# Designing a nanobody against a Clostridium kluyveri DUF4183 protein

The target is a DUF4183 domain-containing protein from Clostridium kluyveri: MAGIKNFTNSTDKKLAITIYIRDGENPGNTAGTQQFSLDRFETKQITYGNARNIYLNGMNVVSMYDGQVTGEQKFIIQRGSPLDDLFNRNNHIWIKVIENLFDISSSND

The starting binder is a 121-residue nanobody: EVQLVESGGGTVQPGGSLRLSCEVSGTLPKNFRLGWDRQAPGKQRELVATIYHNGVTGYADSVKGRFAISRDKDKNTVYLEMNNLKPEDTAVYYCDVKTAGTQYSPGPDSWGQGTQVTVSS

Structure prediction before any mutation:
């Protein structure tokens, strides 16, 4: 069964999201990317990968309407790290703006 | 089914304050977004403040710093504190709910009948 996560953009800006898909369980192995957008305040459920590739190696967040490109990128280097837990132990990713910077957090529904 | 009843609208002078209330009845989905939309005459409806099931809030840039959304779980009520009101805030305000984490669906799942806010000198 493929990976499933909810992504919530809690900001007033439309966001372009790229998720980086892990090949299997080792963060050193990659299985490509998947892109989608989130409108302001939108939650989307994203199905990604496949039965072998249910983990993420990271995410890139880019604002689409600021007149300038602003963004945040997170990459997982070590399985079991806090960042790995953020993306791969929880089923809901939250994107906020705190003091003009993107903040990425997670929770379980 | 969720039912939403707004109250607290009225007429105020520019710079004034109002507090809107939304009484929520029925069973909320586990993963929800409650929010306040507004619609001015001749304009499209816009979501201006939202609060998610886990307490995360979000605001339109046009109201950020002036409006505050909150929820009282004991009373099952959502509030919108509106401060430093401007003529452009004049609109019918609607309380709405949307289930988070579902497939894309434009607009809220349910909304109330609205309450009028008028900001005039």
């Amino acid at each position: 069964m493929a990976g499933i996560k909810n992504f919530t953009n809690s900001t007033d800006k439309k966001l372009a999201i790229t998720i980086y898909i892990r090949d299997g369980e080792n963060p050193g192995n990659t299985a490509g990317t998947q892109q989608f957008s989130l409108d302001r305040f939108e939650t989307k459920q994203i199905t990604y990968g496949n039965a072998r590739n249910i983990y993420l190696n990271g995410m890139n967040v880019v604002s689409m309407y600021d007149g300038q490109v602003t963004g945040e990128q997170k990459f997982i280097i070590q399985r079991g790290s806090p960042l790995d837990d953020l993306f791969n132990r929880n089923n809901h990713i939250w994107i906020k703006v705190i003091e003009n910077l993107f903040d990425i957090s997670s929770s379980n529904d | 089914e969720v039912q939403l009843v707004e109250s607290g609208g009225g007429t105020v002078q520019p710079g004034g304050s109002l507090r809107l209330s939304c009484e929520v009845s029925g069973t909320l989905p586990k993963n929800f977004r409650l929010g306040w939309d507004r619609q001015a005459p001749g304009k499209q409806r816009e979501l201006v403040a939202t609060i998610y099931h886990n307490g995360v809030t979000g605001y339109a840039d046009s109201v950020k710093g002036r409006f505050a959304i909150s929820r009282d779980k004991d009373k099952n009520t959502v509030y919108l504190e509106m401060n430093n009101l401007k003529p452009e805030d004049t609109a019918v305000y609607y309380c709405d709910v949307k289930t988070a984490g579902t497939q894309y669906s434009p607009g809220p799942d349910s909304w109330g009948q609205g309450t009028q806010v008028t900001v005039s000198s």

The target site is mostly strand, including Thr8, Phe41, Thr43, Gln45 and Trp94, bordered by loops bearing Asp12, Lys13, Arg40 and Asp109. The nanobody meets it with its framework and its binding loops, CDR1, CDR2 and CDR3. Numbering is sequential along each chain, not by an antibody scheme.

None of these binders has been made or tested; all structures and binding effects are computed. Each candidate is built from, and compared with, the best design so far, called the incumbent. Edits always refer to the binder.

## 1. Y52L + Y59Q + G101S + T102P

In CDR2, Tyr52 packs against target Thr8, Ser10 and Trp94 and hydrogen-bonds to the Phe41 backbone. Tyr59 grazes target Asp12 and Phe41, while CDR3's Gly101 and Thr102 skim Thr43 and Gln45. Are these edits likely to reinforce the interaction?

Prediction: No, it is likely undermined severely, and no reliable pose emerges. Leucine lacks tyrosine's ring and hydroxyl, a plausible cause, though four edits share the blame.

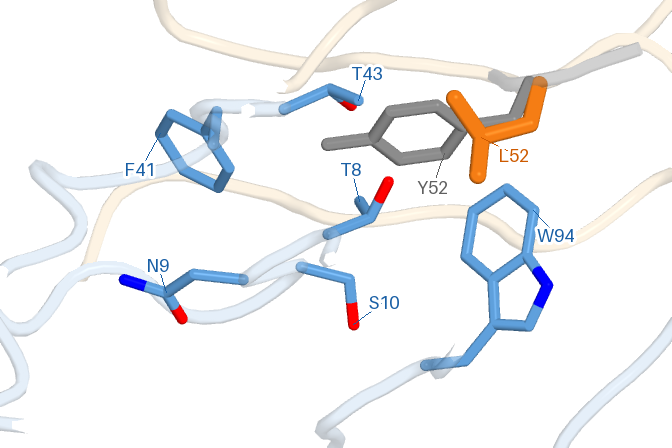
Y52L overlaid on the incumbent's pose near Thr8, Phe41 and Trp94, with the old side chain gray, the new one orange and target residues blue. The close-ups each come from a single predicted structure, whose polar contacts are dashed; the text goes by what most predictions agree on, which may be fewer bonds.

## 2. Y52L + G101S

This pair again replaces the well-connected Tyr52 and the lightly touching Gly101. Would it bind better or worse than the incumbent?

Prediction: Far worse, again without a dependable pose. The previous candidate's other two edits are unnecessary for the collapse, and losing Tyr52's contacts is the likelier remaining cause.

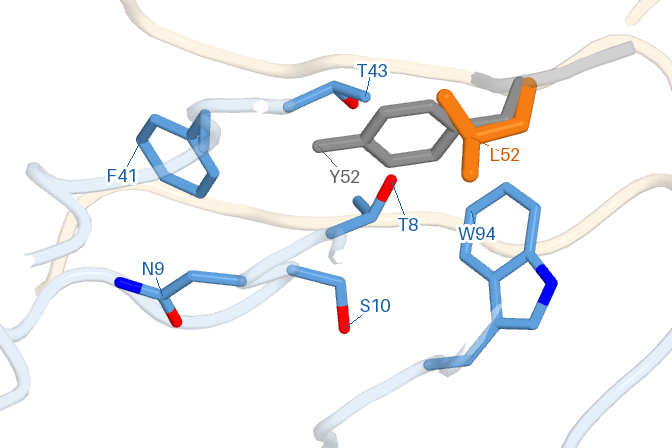
Y52L overlaid on the incumbent's pose near target Ser10, Phe41 and Trp94.

## 3. R33M + Y52T + N54S + G58H

CDR1's Arg33, like Tyr52, hydrogen-bonds to the target's Phe41 backbone. In CDR2, Asn54 rests on target Trp94, and Gly58 brushes Ser10 and Phe41. How does this candidate compare?

Prediction: It binds far worse, and its placement is uncertain. Methionine cannot replace arginine's hydrogen bonding, and threonine is much shorter than tyrosine, so both links to that backbone may be lost.

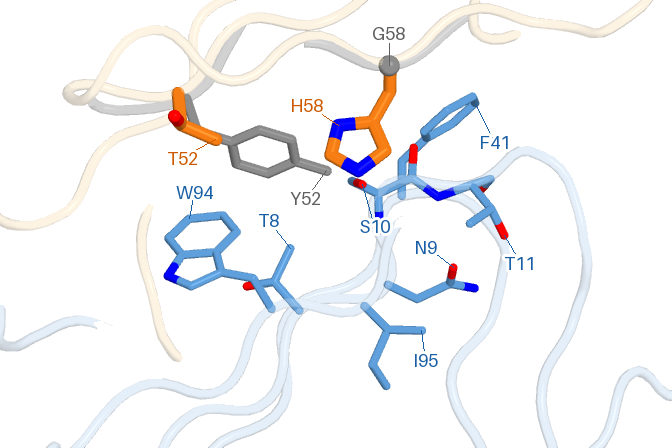
Y52T + G58H overlaid on the incumbent's pose near target Ser10, Phe41 and Trp94.

## 4. T50Y + T57V

In CDR2, Thr50 packs against target Phe41, while Thr57 only grazes Ser10. What happens to affinity?

Prediction: Modelled affinity falls steeply, with no convincing pose. A tyrosine ring may not fit where a small threonine meets Phe41, although the valine could contribute.

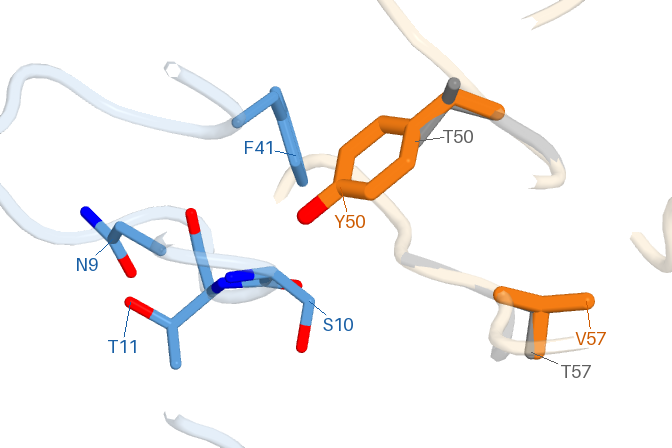
T50Y + T57V overlaid on the incumbent's pose near target Ser10 and Phe41.

## 5. T57E + T99G

Thr57 lies at the interface's edge by target Ser10, and CDR3's Thr99 has no lasting target contact. What consequence do these edits have?

Prediction: Binding becomes stronger, and both edits pass into the new incumbent. Glu57 still only grazes Ser10, and Gly99 makes no steady contact. Binder Asn31 and His53 lose their packing on target Asp109 and Trp94, respectively. The contacts do not explain the gain.

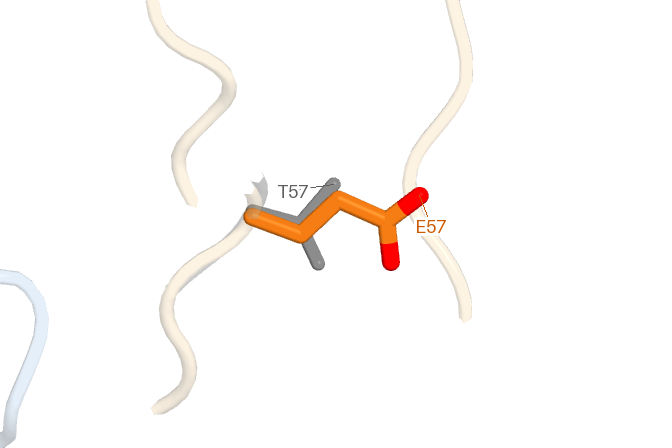
T57E, with no target residue close enough to draw.

## 6. Y52Q + G58M

Tyr52 lies against target Thr8, Ser10 and Trp94, and Gly58 passes close to Ser10 and Phe41. Where does this candidate land relative to the incumbent?

Prediction: Far below it, lacking a credible pose. Glutamine can hydrogen-bond but offers no aromatic face, and methionine adds bulk where there was no side chain. Either could be responsible.

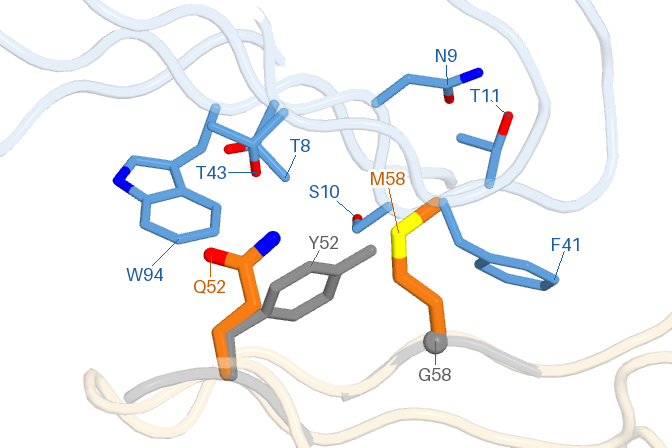
Y52Q + G58M overlaid on the incumbent's pose near target Ser10, Phe41 and Trp94.

## 7. N31Y + Y52Q + N54L + G58W

CDR1's Asn31 now only brushes target Asn6 and Asp109. Tyr52 and Asn54 both contact target Trp94, and Gly58 skims Phe41. Is the interaction likely to be reinforced?

Prediction: No, it is likely much weakened, and the pose is unresolved. Rings added elsewhere apparently cannot stand in for Tyr52, and tryptophan may crowd position 58.

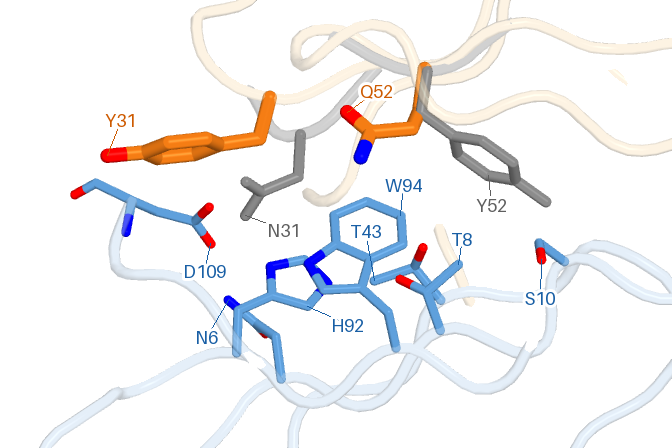
Y52Q + N31Y overlaid on the incumbent's pose near target Asn6, Trp94 and Asp109.

## 8. V56E + G58L

CDR2's Val56 packs against target Trp94 and Lys96, while Gly58 lightly touches Ser10 and Phe41. Would this candidate bind better or worse?

Prediction: Far worse, with no trustworthy pose. Glutamate could in principle pair with Lys96, so crowding by leucine is a reasonable suspicion, though this pair alone cannot settle it.

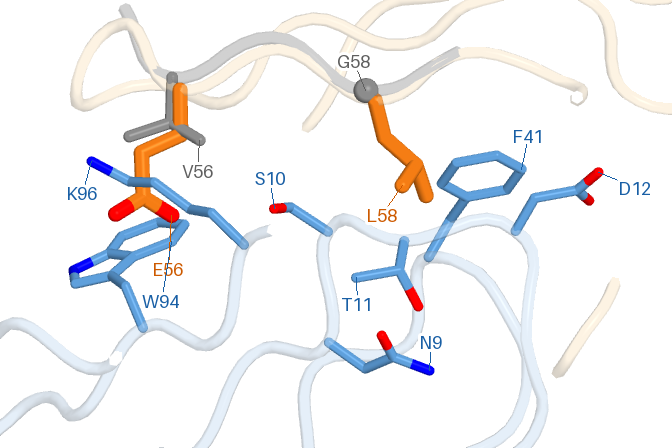
V56E + G58L overlaid on the incumbent's pose near target Phe41, Trp94 and Lys96.

## 9. R33K + H53R

Arg33 hydrogen-bonds to the target's Phe41 backbone, and CDR2's His53 grazes target His92, Trp94 and Asp109. How does binding compare after these edits?

Prediction: It is far worse, and no pose is well supported. Lysine keeps arginine's charge but not its reach or hydrogen-bonding geometry. The longer arginine at 53 may also fit poorly.

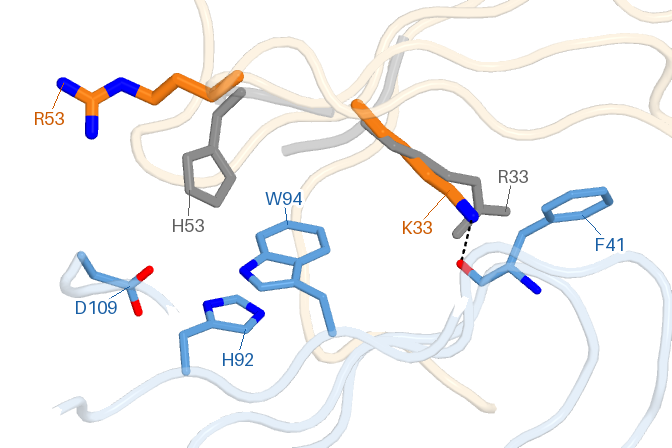
R33K + H53R near target Phe41, His92, Trp94 and Asp109.

## 10. N31T + T50N + Y52V + V56T

Asn31 is peripheral, but Thr50 packs on target Phe41, and Tyr52 and Val56 on Trp94. What happens to affinity?

Prediction: Computed affinity drops sharply, leaving the pose in doubt. Removing the ring at 52 while making positions 50 and 56 more polar probably erodes the packing around both target aromatics.

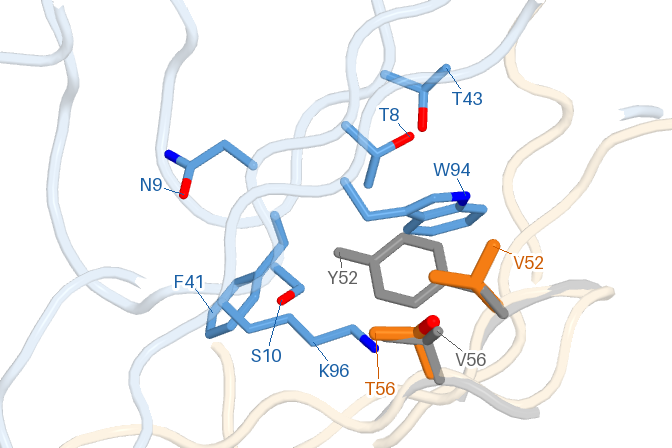
Y52V + V56T overlaid on the incumbent's pose near target Phe41, Trp94 and Lys96.

## 11. K30R + V56E

CDR1's Lys30 has no steady contact in the incumbent, while Val56 leans on target Trp94 and Lys96. What consequence follows for binding?

Prediction: Essentially none, so the incumbent stays. Arg30 makes no lasting contact. Glu56 keeps the packing and adds a salt bridge to Lys96, and binder Gly101 gains a backbone hydrogen bond with target Gln45. The cost of shedding water may offset the salt bridge. Since V56E is tolerated here, G58L looks the likelier problem in candidate 8.

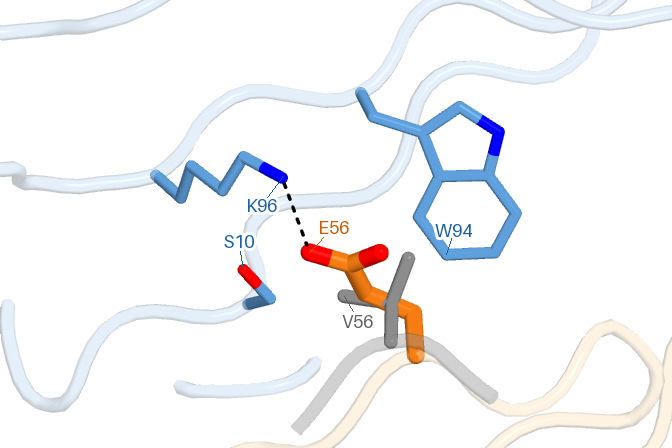
V56E near target Ser10, Trp94 and Lys96.

## 12. N31E + Y52F

Asn31 skims target Asn6 and Asp109, while Tyr52 combines ring packing with a hydrogen bond to the Phe41 backbone. Where does this candidate land?

Prediction: Far below the incumbent. Phe52 packs against target Thr8, Ser10, Phe41 and Trp94 but loses the hydrogen bond, and binder His53 regains Trp94. Glu31 hydrogen-bonds to Asn6 yet presses against the like-charged Asp109. The missing hydroxyl and the repulsion may both be costly.

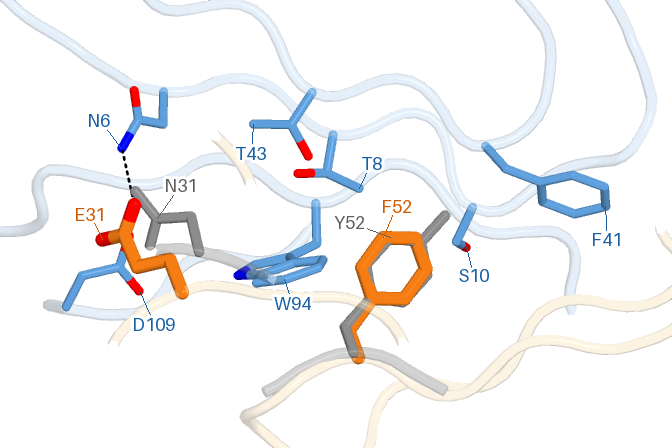
Y52F + N31E near target Asn6, Phe41, Trp94 and Asp109.

## 13. T50L + Y52F + E57M + G101V

Thr50 and Tyr52 both engage target Phe41. Glu57 grazes target Ser10, and Gly101 brushes Thr43 and Lys44. Are these edits likely to reinforce the interaction?

Prediction: No, it is likely undermined badly. Leu50 and Phe52 pack on Phe41, Met57 has no steady contact, and Val101 forms backbone hydrogen bonds with Thr43 and Gln45. However, position 52 again loses its hydrogen bond, the framework's Leu47 loses one to target Arg40, and Val56 leaves Lys96. Hydrophobic packing seems a poor substitute for those bonds.

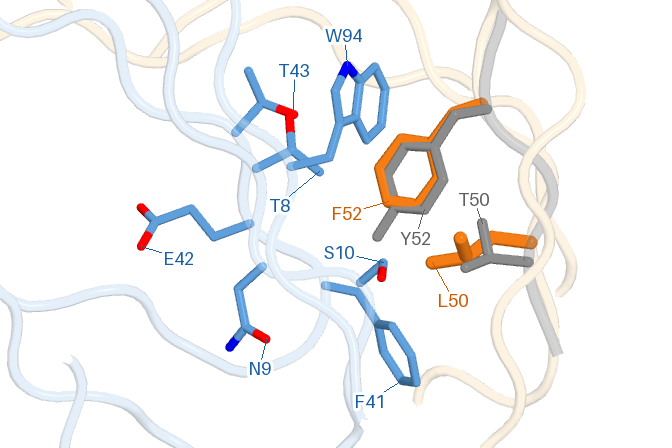
Y52F + T50L near target Thr8, Phe41 and Trp94.

## 14. N31H + Y52N

Asn31 lies near target Asn6 and Asp109, and Tyr52 reaches from Trp94 to the Phe41 backbone. Would this pair bind better or worse?

Prediction: Far worse, with no settled pose. Asparagine is polar but probably too short to do tyrosine's job; the histidine's share is unknown.

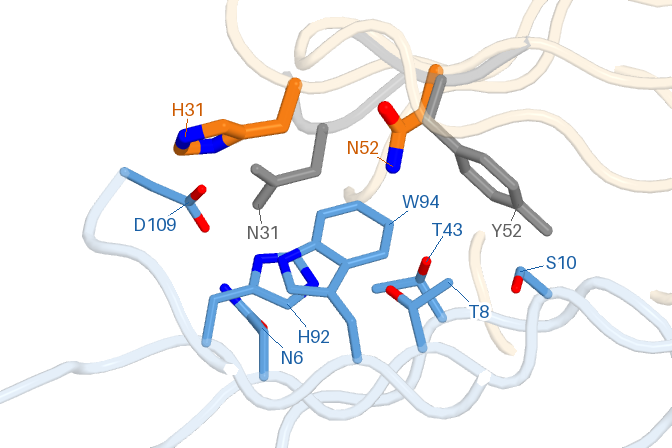
Y52N + N31H overlaid on the incumbent's pose near target Asn6, Trp94 and Asp109.

## 15. N54M + S105N

Asn54 rests on target Trp94, while the binder's Ser105, in CDR3, has no steady contact. How does this candidate compare?

Prediction: It binds better and becomes the incumbent, carrying both edits. Met54 packs on Trp94, and Asn105 has no lasting contact. Binder His53 now packs on Trp94 and hydrogen-bonds to target Asp109, while Gly101 gains a backbone bond with Gln45. Methionine suits an aromatic neighbor, but the gain may instead reflect better seating of the loops.

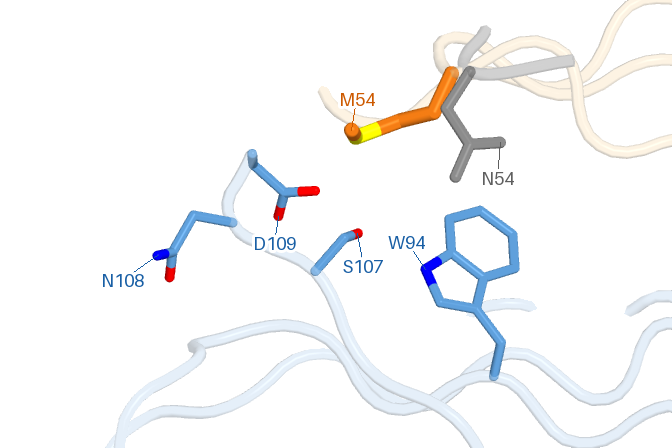
N54M near target Trp94, Ser107, Asn108 and Asp109.

## 16. M54K + G101A

Met54 contacts target Trp94, and Gly101 pairs backbone to backbone with Thr43 and Gln45. What happens to affinity?

Prediction: Expected affinity holds steady, and the incumbent remains. Lys54 keeps the packing and hydrogen-bonds to the target's Asn108 backbone. Ala101 loses the pairing, Ala100 leaves Thr43, and Tyr52 sheds some contacts. In exchange, binder Gln103 engages target Lys44 and Gln45, and Asn31 packs on Asp109. Gains and losses appear to cancel.

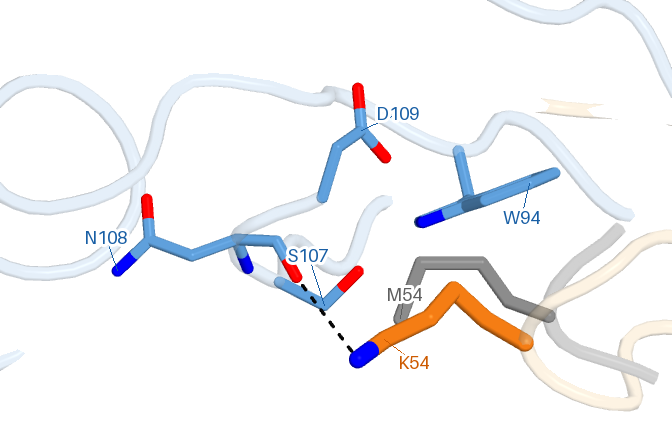
M54K near target Trp94, Asn108 and Asp109.

## 17. R33Y + G101H

Arg33 packs on target Phe41 and hydrogen-bonds to its backbone, while Gly101 bonds to the Thr43 and Gln45 backbone. What consequence do these edits have?

Prediction: Binding becomes much weaker, and no firm pose appears. The two rings may disrupt both attachments to this strand. Every candidate replacing Arg33 has fared poorly, though always with other edits.

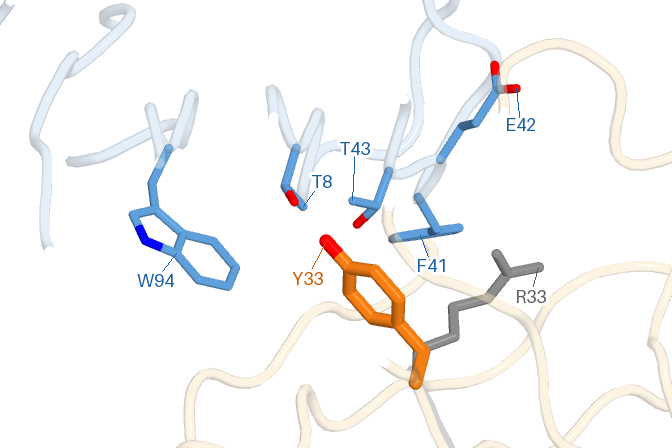
R33Y overlaid on the incumbent's pose near target Phe41, Thr43 and Trp94.

## 18. A100V + T102V

In CDR3, Ala100 packs against target Thr43, and Thr102 grazes Lys44 and Gln45. Where does this candidate land?

Prediction: Far below the incumbent, without a reliable pose. Valine's branches may crowd Thr43 and push the loop off the strand, although losing Thr102's hydroxyl could also matter.

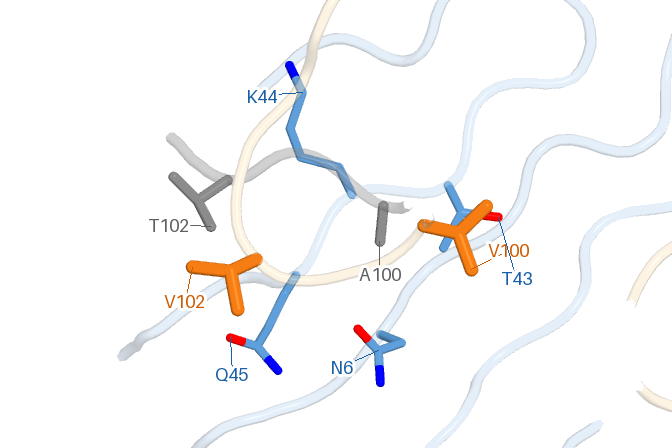
A100V + T102V overlaid on the incumbent's pose near target Thr43, Lys44 and Gln45.

## 19. M54N + V56R + G99T + D109R

Met54 and Val56 pack on target Trp94, with Val56 also meeting Lys96. Gly99 and the binder's own Asp109, both in CDR3, lack steady contacts. Is the interaction likely to be reinforced?

Prediction: Yes, likely reinforced, and this candidate becomes the incumbent. Asn54 and Thr99 restore the starting residues. Asn54 and Arg56 both pack on Trp94, and Arg56 trades the Lys96 contact for a hydrogen bond to target Ser105. Thr99 and Arg109 make no lasting contact, while Tyr52 loses its packing on Phe41 and a bond to target Asn9. Arginine's long chain and polar tip plausibly suit position 56, but no edit is isolated.

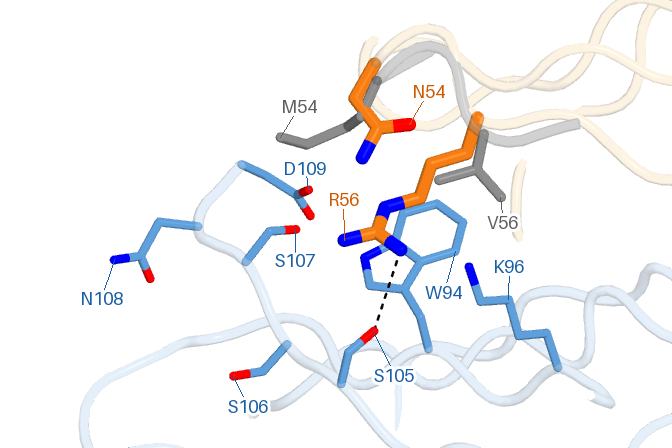
V56R + M54N near target Trp94, Lys96 and Ser105.

## What this target wants

Candidate 19 is the best overall, with a confidently modelled interface and far better predicted binding than the start. It retains V56R + T57E + S105N + D109R.

Its sequence is: EVQLVESGGGTVQPGGSLRLSCEVSGTLPKNFRLGWDRQAPGKQRELVATIYHNGREGYADSVKGRFAISRDKDKNTVYLEMNNLKPEDTAVYYCDVKTAGTQYNPGPRSWGQGTQVTVSS

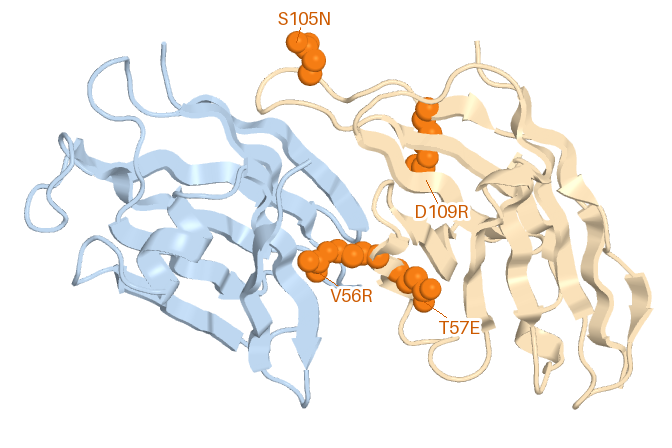
The whole final complex, with the target pale blue, the binder pale orange and side chains that differ from the start as orange spheres.

Above all, the predictions favor tyrosine at binder position 52, its ring against target Thr8, Ser10 and Trp94 and its hydroxyl available to the Phe41 backbone. Every candidate replacing it, even with phenylalanine, fares far worse, though each carries other edits.

Around target Trp94, they favor keeping His53, which also bonds to target Asp109. Positions 54 and 56 are more forgiving, accepting varied side chains that still pack on the ring; the best design uses asparagine and arginine.

Near target Phe41, they favor retaining Arg33, a compact Thr50 and the side-chain-free Gly58. The framework contributes too: Leu47 meets target Arg40 and Phe41, and Asp61 forms a salt bridge with Lys13. In CDR3, small Ala100 and Gly101 lie along target Thr43 and Gln45, while Gln103 reaches Ile46 and Thr47.

The predictions discourage added bulk at binder positions 50, 58 and 100, a negative charge at 31 beside target Asp109, and trading backbone-directed hydrogen bonds for hydrophobic packing, although each warning rests on edits made in combination.